The target is a bacterial Cupin 2 conserved barrel domain-containing protein.

Target sequence: MEMKEFYYENGIRVSLFNLDHKAVPFHFHQTVSDMIYCSKGSIKIELPEIGGLYKVATGNVFQIPPRVKHRFANGEENGQASRYVLLQLGCFDIEFLDDTSSLQDMLKETELKLDSSTPVYIENRKDEILTLANKFSRNKPDVLTNEENNDVVEALKLFASEGITSPYPDKRAVIA

Starting minibinder sequence: MSKVTLEVKKKNGDKIIKIEAEIDDDDTFTIEVKDDDVVFLVSDIGTLINNPDYRVVYLKIED

Here is the predicted structure of the unmutated complex.
């Protein structure tokens, strides 16, 4: 498992994850909105509060609003690593949850279909995100490989476009 | 055994704290940093930061 933060200014945080058999632990954000782009393999987004998960395949984006409990895991079963780009909007915060077995018990449901999702997009930050995409396309951060940087540029363009898919049609978490 | 490289940045500063460790599966460890008491919980599923004044900026877990 590898994680790299290569940008954090003015309430915009950009990072990249390479996942193997390790998962990002259950957590939530009080004020931060998460957007992910899967660039390689697939990512399981485990959502205990709605009793299921979404599998985000290569080329797709997914949004998680503030205060939604979630875990990120590799969706590939054959030892293949997966990669995602993470965009976080807001003043960074994170709260890790230490009651993993209770949260896992809430995940009794099977994989949920994303096709019932409502499109969401970045409000008021679109031009800043596109400016970052252009900046990184001309000047790759040293910590990124060329392939990783290409994935970041594509992710930022998609995050700034219309039609980010999410099960959460508004900006607030839906809690049962 | 896994090798962990962790870099954390203080919220209101430029200081980066680099931590290198070896862990067993499901192991956790506590690390005190020179300037502050900082508790890092590392397990087989990732890195937990129990201090809100720090942010993970780099993580690598190698088997």
């Amino acid at each position: 498992m590898e994680m790299k933060e290569f940008y954090y200014e003015n309430g915009i945080r950009v990072s990249l994850f390479n996942l193997d058999h390790k998962a990002v632990p259950f957590h939530f954000h009080q004020t931060v909105s998460d957007m992910i782009y899967c660039s390689k393999g697939s990512i399981k987004i485990e959502l205990p509060e709605i009793g299921g998960l979404y599998k985000v395949a290569t080329g797709n984006v997914f949004q998680i609003p503030p205060r939604v409990k979630h875990r990120f895991a590799n969706g590939e079963e054959n030892g293949q690593a997966s990669r995602y780009v993470l965009l976080q909007l807001g003043c960074f915060d994170i709260e890790f949850l230490d009651d993993t077995s209770s949260l896992q018990d809430m995940l009794k449901e099977t994989e949920l279909k994303l096709d019932s999702s409502t499109p969401v997009y970045i409000e008021n930050r679109k031009d800043e995100i596109l400016t970052l995409a252009n900046k990184f396309s001309r000047n790759k951060p040293d910590v990124l490989t060329n392939e990783e940087n290409n994935d970041v540029v594509e992710a930022l363009k998609l995050f700034a476009s219309e039609g980010i898919t999410s099960p959460y049609p508004d900006k607030r978490a839906v809690i049962a | 055994m896994s090798k962990v490289t962790l870099e954390v940045k203080k919220k209101n500063g430029d200081k980066i704290i680099k931590i290198e460790a070896e862990i067993d599966d499901d192991d956790t460890f506590t690390i005190e940093v020179k300037d502050d008491d900082v508790v890092f919980l590392v397990s087989d599923i990732g890195t937990l930061i129990n201090n809100p004044d720090y942010r993970v900026v780099y993580l690598k877990i190698e088997d």

All structures and effects on binding here are a computer model's predictions, and none has been measured.

Q: Do L48->I and R55->K leave the binder's affinity intact?

A: No, predicted affinity drops sharply against the parent, the best design so far. R55, on the binder's fourth strand, forms a salt bridge with target E5 and lies against target Y8, R13 and F92. Lysine keeps the bridge but loses the packing, perhaps because it lacks arginine's broad, flat tip. Helix position 48 has no steady target contact either way, though its change may share the blame.

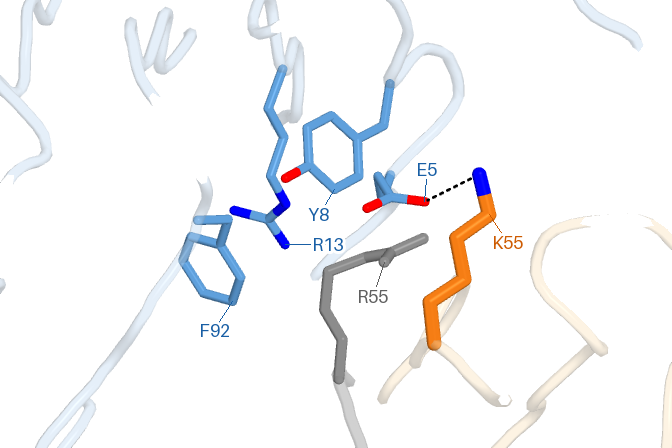
R55->K near target E5, Y8, R13 and F92, with the old side chain gray, the new one orange and target residues blue. These views use one predicted model apiece and draw its polar contacts as dashes; only those that persist from model to model count as bonds in the text.

Q: Which direction does binding move with I45->W and L59->M?

A: Nowhere; the prediction stays about flat. In the binder's helix, I45 rests on target P25, whereas the larger tryptophan only grazes that loop. On the fourth strand, methionine keeps leucine's contact with target M1 and its backbone hydrogen bond to target M3, and also leans on M3. Neither change is kept.

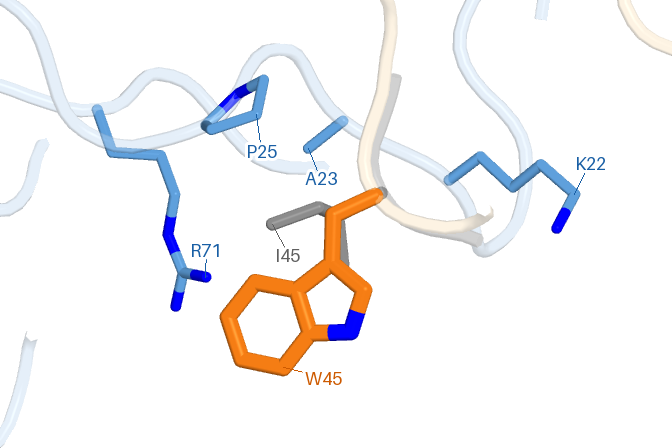
I45->W beside target K22, A23, P25 and R71.

Q: What follows for target engagement from R55->K and K60->S?

A: Probably much weaker engagement. Lysine again holds the salt bridge to target E5 but lets go of Y8, R13 and F92. K60, on the same strand, lies along target E2, which the short serine hardly reaches. The binder shifts, its helix leaving target P25 for F92, I94 and F96, and these new contacts apparently fail to compensate.

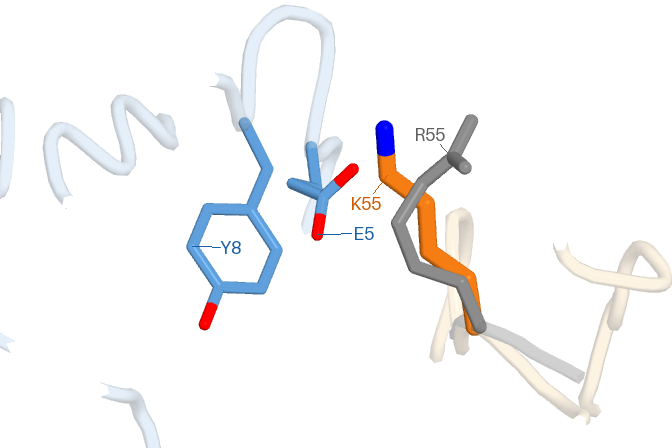
R55->K near target E5 and Y8, with the old binder laid onto the new pose.

Q: What verdict would you give T28->N and I45->W?

A: Neutral; modelled binding is about flat, and the parent stays. Position 28, on the binder's third strand, makes no lasting target contact as either residue. W45 settles against target K22 in place of P25, seemingly an even trade.

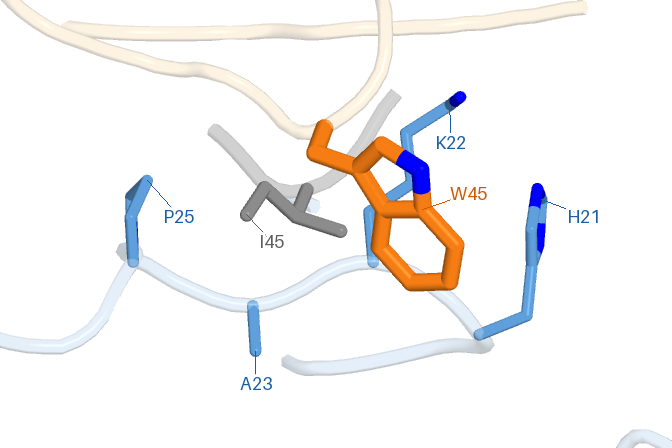
I45->W with target H21, K22, A23 and P25.

Q: Is binding preserved, improved or reduced following D44->S and L59->M?

A: Preserved, by prediction, and neither change is adopted. Binder loop position 44 has no steady hold on the target before or after. M59 nestles against target M1 and M3 with its backbone bond intact, so one flexible hydrophobic side chain seems able to stand in for another here.

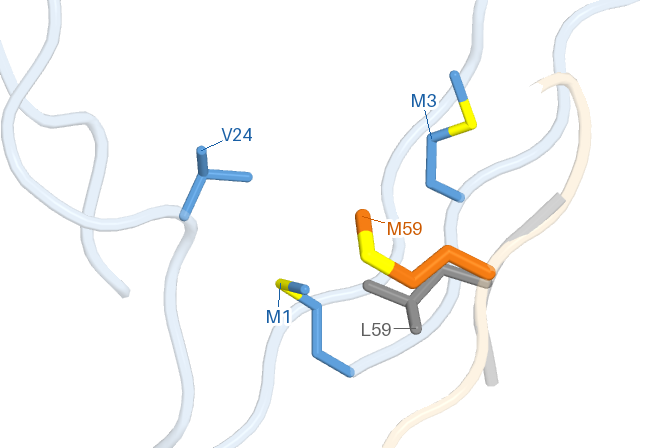
L59->M beside target M1, M3 and V24.

Q: Does affinity stay intact with I45->W and N51->H?

A: It goes further: predicted affinity increases, and this candidate becomes the parent. Where I45 met only target P25, the tryptophan ring now spreads over M1, V24, P25 and F96, a hydrophobic patch suited to a large aromatic group. Binder I49 gains contact with target F92, N50 hydrogen-bonds to the backbone of target I94, and L59 reaches target M3, while R55 leaves target R13 and F92.

Tryptophan brought no gain in its earlier pairings, so it cannot take sole credit. H51 has no steady target contact, but from its loop it may influence how the helix sits.

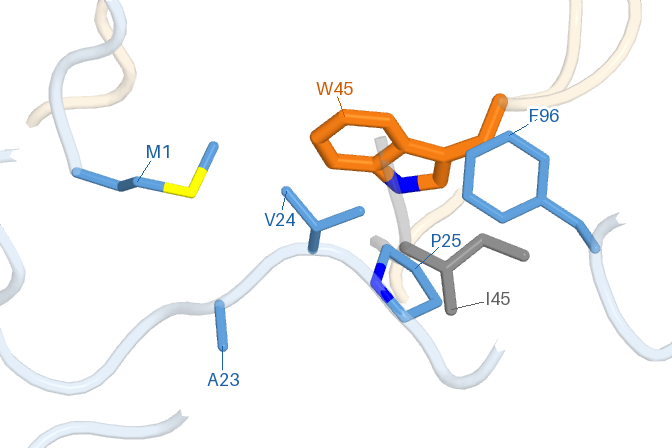
I45->W among target M1, A23, V24, P25 and F96, with the old binder laid onto the new pose.

Q: Which way does binding go with I49->D and N50->F?

A: Steeply downward in the model. I49, in the binder's helix, fits against target F92, I94 and F96, and aspartate abandons them all, as one would expect of a charge facing a greasy surface. F50 does lie on target I94 and F96, but gives up asparagine's hydrogen bond to the I94 backbone. Either loss could matter.

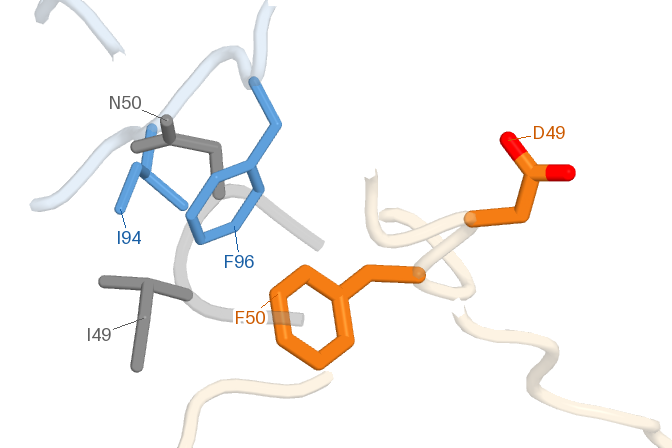
I49->D and N50->F near target I94 and F96, with the old binder laid onto the new pose.

Q: What consequence do you expect from I49->T and L59->R?

A: Probably far weaker engagement, and the model cannot place the binder with confidence. In the parent, I49 covers the target's F92, I94 and F96, while L59 meets its M1 and M3. A smaller polar residue and a charged one plausibly suit these hydrophobic sites poorly.

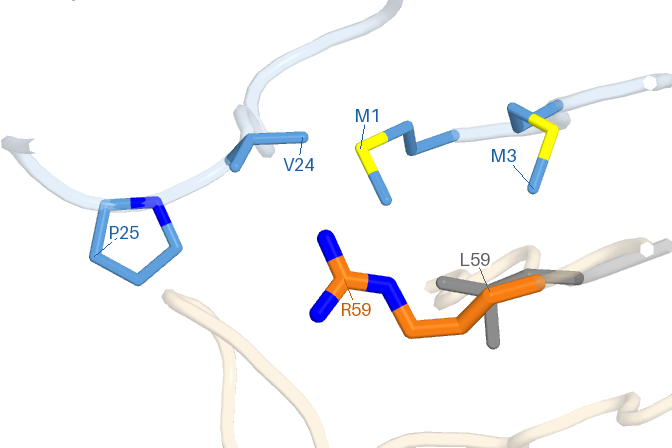
L59->R near target M1, M3, V24 and P25, with the candidate laid onto the parent's pose.

Q: How would you judge R55->Y and L59->D?

A: Very unfavourable; predicted binding plunges, and no reliable pose emerges. Tyrosine cannot supply R55's salt bridge to target E5, and aspartate would put a negative charge where leucine meets the target's M1 and M3. Both explanations are inferred from the parent's structure.

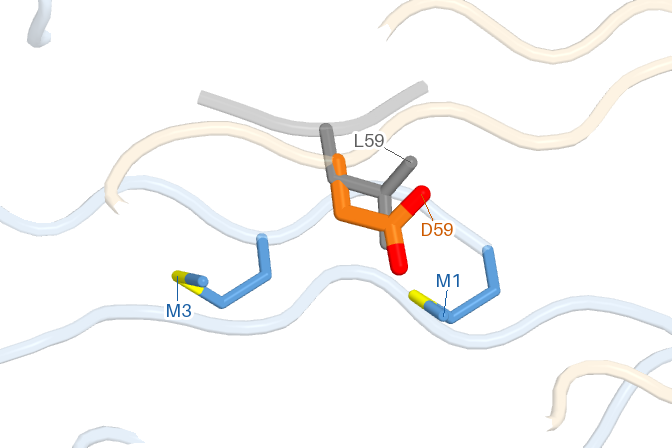
L59->D beside target M1 and M3.

Q: Do V56->P and D63->E preserve, improve or reduce binding?

A: They reduce it, the model predicts. V56, on the fourth strand, only brushes the target, while proline presses against target M3 and F92 and makes a backbone hydrogen bond to R13. At the binder's end, glutamate keeps aspartate's hydrogen bond to target H21 and adds packing. Elsewhere, though, I49 loses target F92, L59 loses target M3, and N50's bond moves from target I94 to F96. Proline's rigid backbone may unsettle the fit.

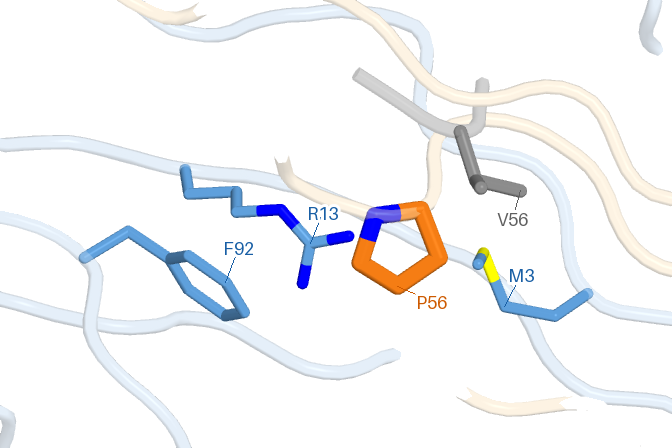
V56->P with target M3, R13 and F92.

Q: Do V56->A and L59->M leave affinity intact?

A: No, computed affinity drops. M59 keeps leucine's contacts, and A56 gains a backbone hydrogen bond to target R13. However, W45 slips off target F96, I49 leaves target F92 and I94, and R55 nears the like-charged target R13. Since candidates with M59 held level before, suspicion falls on losing valine, whose branched side chain favours a strand.

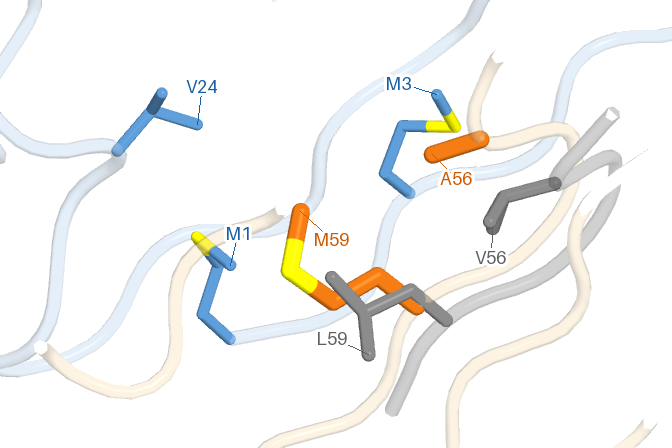
L59->M and V56->A near target M1, M3 and V24.

Q: Where does binding move with R55->K and K60->M?

A: Downward, according to the prediction. M60 still lies along target E2, but without a positive charge to complement it. K55 keeps the bridge to target E5 and loses Y8, and binder V57 no longer rests on E5. Those losses recur in every candidate with K55, which suggests that arginine offers more than charge, although this change is never tested alone.

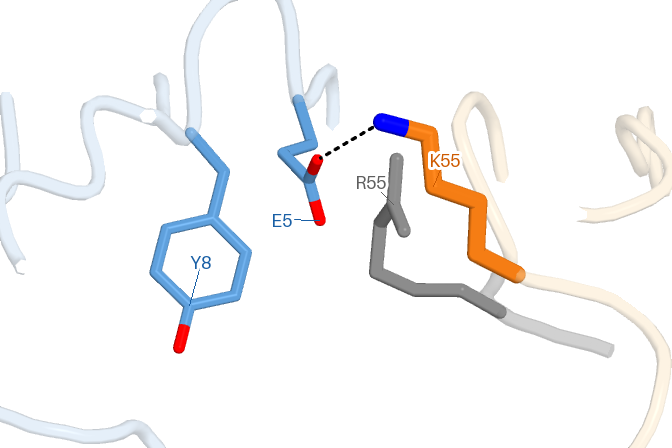
R55->K beside target E5 and Y8.

Q: What do W45->F and Y58->I mean for target engagement?

A: Probably much weaker engagement, with no trustworthy placement of the binder. Phenylalanine offers less surface than tryptophan to the target's M1, V24, P25 and F96. Y58, on the fourth strand, lies across target E2 and K4 and hydrogen-bonds to E2, a bond that isoleucine's side chain cannot make. Their separate costs are unknown.

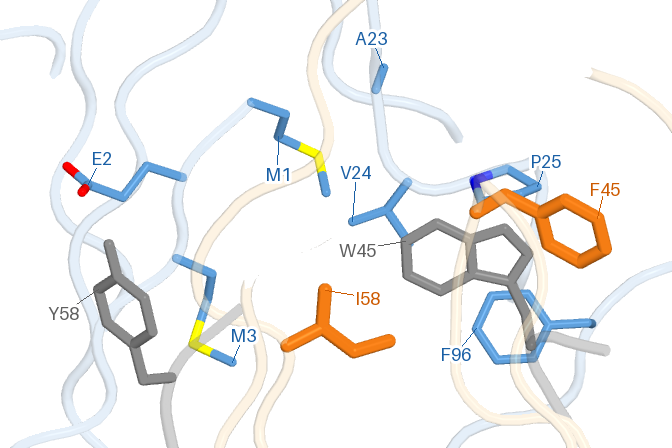
W45->F and Y58->I near target M1, E2, M3, V24, P25 and F96, with the candidate laid onto the parent's pose.

Q: What is your verdict on S2->L and D63->S?

A: Unfavourable; modelled binding goes down. Serine at the binder's end loses D63's hydrogen bond to target H21, perhaps for lack of reach or charge. On the first strand, S2 had no steady target contact, and leucine merely skims target K22. Binder I49, N50 and L59 also lose their holds on target F92, I94 and M1, respectively.

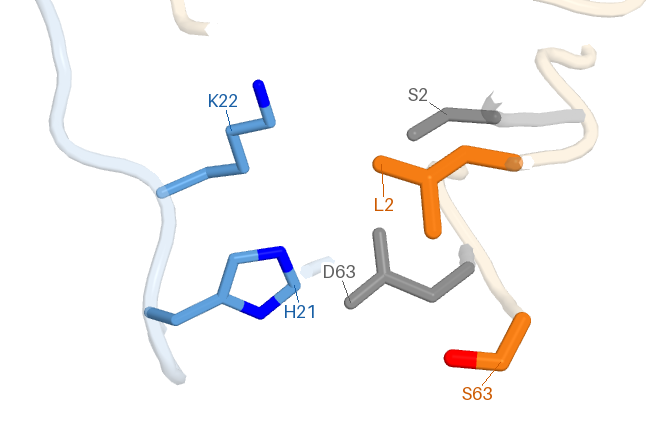
D63->S and S2->L with target H21 and K22.

Q: Is binding preserved, improved or reduced after L59->R and K60->V?

A: Greatly reduced in the prediction, which settles on no dependable pose. Arginine again brings a charge to the site facing target M1 and M3, and valine removes the long, positive side chain beside target E2. Every candidate with a charge at 59 has fared this way, though each carries a second change.

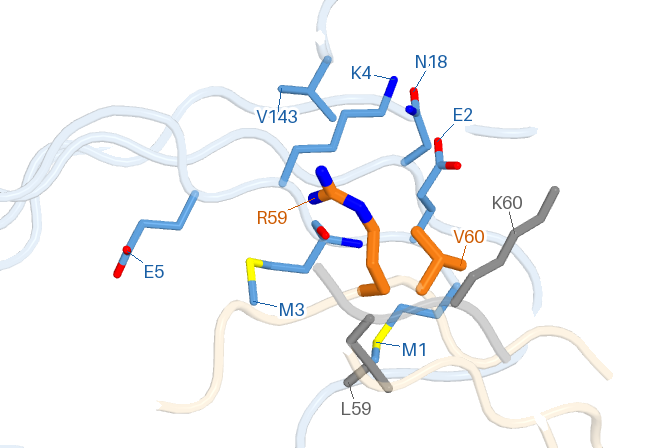
L59->R and K60->V near target M1 through E5, N18 and V143, with the candidate laid onto the parent's pose.

Q: Is affinity left intact by F40->Y and L59->M?

A: Predicted affinity actually increases, and this candidate becomes the parent. M59 keeps its contact with target M1 and the backbone bond to M3, though it no longer leans on M3, and binder I61 now also rests against M1. Loop position 40 has no steady target contact with either ring. The contacts explain little of the gain, and since M59 brought none in other pairings, Y40 may help indirectly.

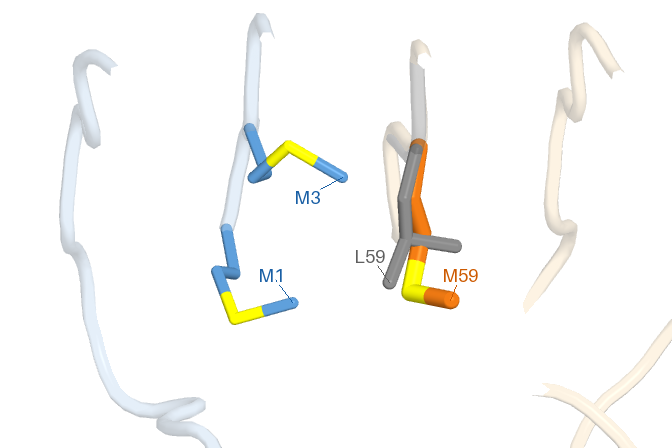
L59->M beside target M1 and M3.

Q: Which direction does binding take with I31->V and V39->T?

A: Sharply downward in the model. Neither position, 31 on the binder's third strand or 39 in a loop, touches the target steadily before or after. R55 moves toward target F92 and the like-charged R13, but the contacts do not account for so large a fall. Trimming one hydrophobic residue and making another polar may disturb the binder's own fold.

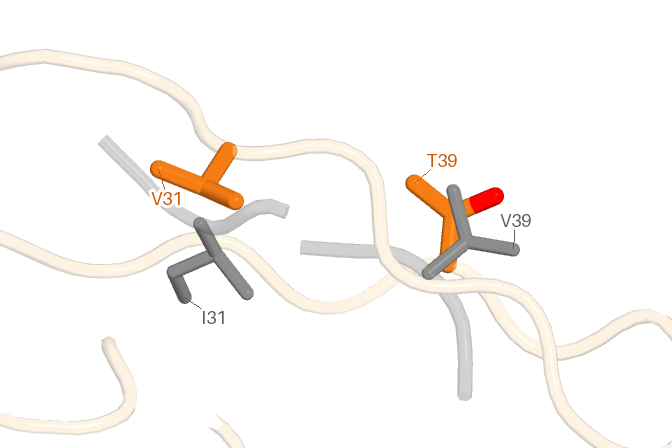
I31->V and V39->T, with the old binder laid onto the new pose and no target residue close enough to draw.

Q: What would you predict for engagement after W45->F and Y58->K?

A: Probably much weaker engagement. F45 retains target F96 but loses M1, V24 and P25, consistent with a ring too small to span the patch. K58 touches target K4 and V143 but forfeits tyrosine's packing and hydrogen bond with target E2, and its charge may sit uneasily beside K4.

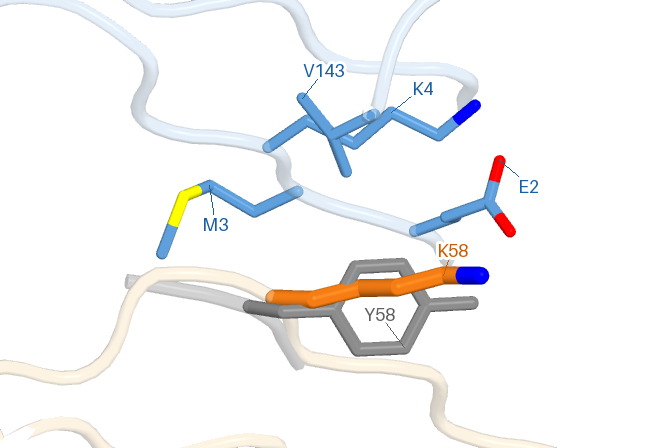
Y58->K among target E2, M3, K4 and V143.

The best design overall carries I45->W and N51->H together with the later F40->Y and L59->M. It is predicted to bind far better than the start, with a confidently modelled interface.

Final sequence: MSKVTLEVKKKNGDKIIKIEAEIDDDDTFTIEVKDDDVVYLVSDWGTLINHPDYRVVYMKIED

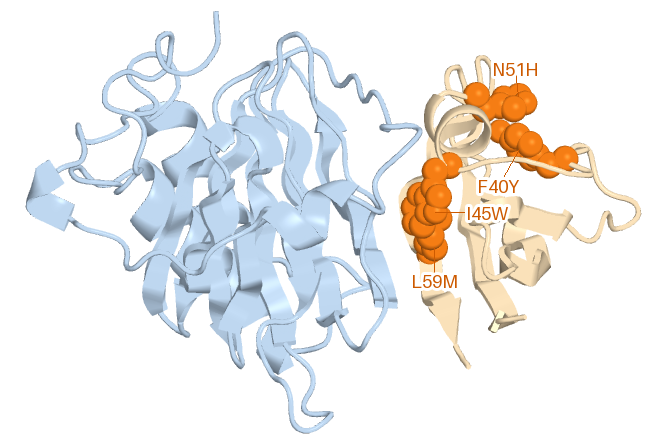
The final complex, with the target pale blue, the binder pale orange and the side chains that differ from the start as orange spheres.

For this target, the predictions favour a binder strand paired with the target's first residues, with backbone hydrogen bonds from binder V57, M59 and I61 to target E5, M3 and M1. Along that strand they favour arginine at 55 for target E5 and Y8, tyrosine at 58 for E2 and K4, methionine or leucine at 59 for M1, and lysine at 60 beside E2. Just beyond it, an acidic residue at 63 can hydrogen-bond to target H21.

On the binder's helix, they favour tryptophan at 45 spanning target M1, V24, P25 and F96, hydrophobic isoleucine at 49 against F92, I94 and F96, and asparagine at 50 bonding to the I94 backbone. Y40 and H51 belong to the favoured combination despite having no steady target contact.

Because the changes come in pairs, individual blame remains uncertain. Still, the predictions argue against charge at 59, polar residues at 49, phenylalanine for W45, lysine for R55, and replacing V56 or Y58. They also counsel care with binder I31 and V39, where even conservative changes without direct target contact can be costly.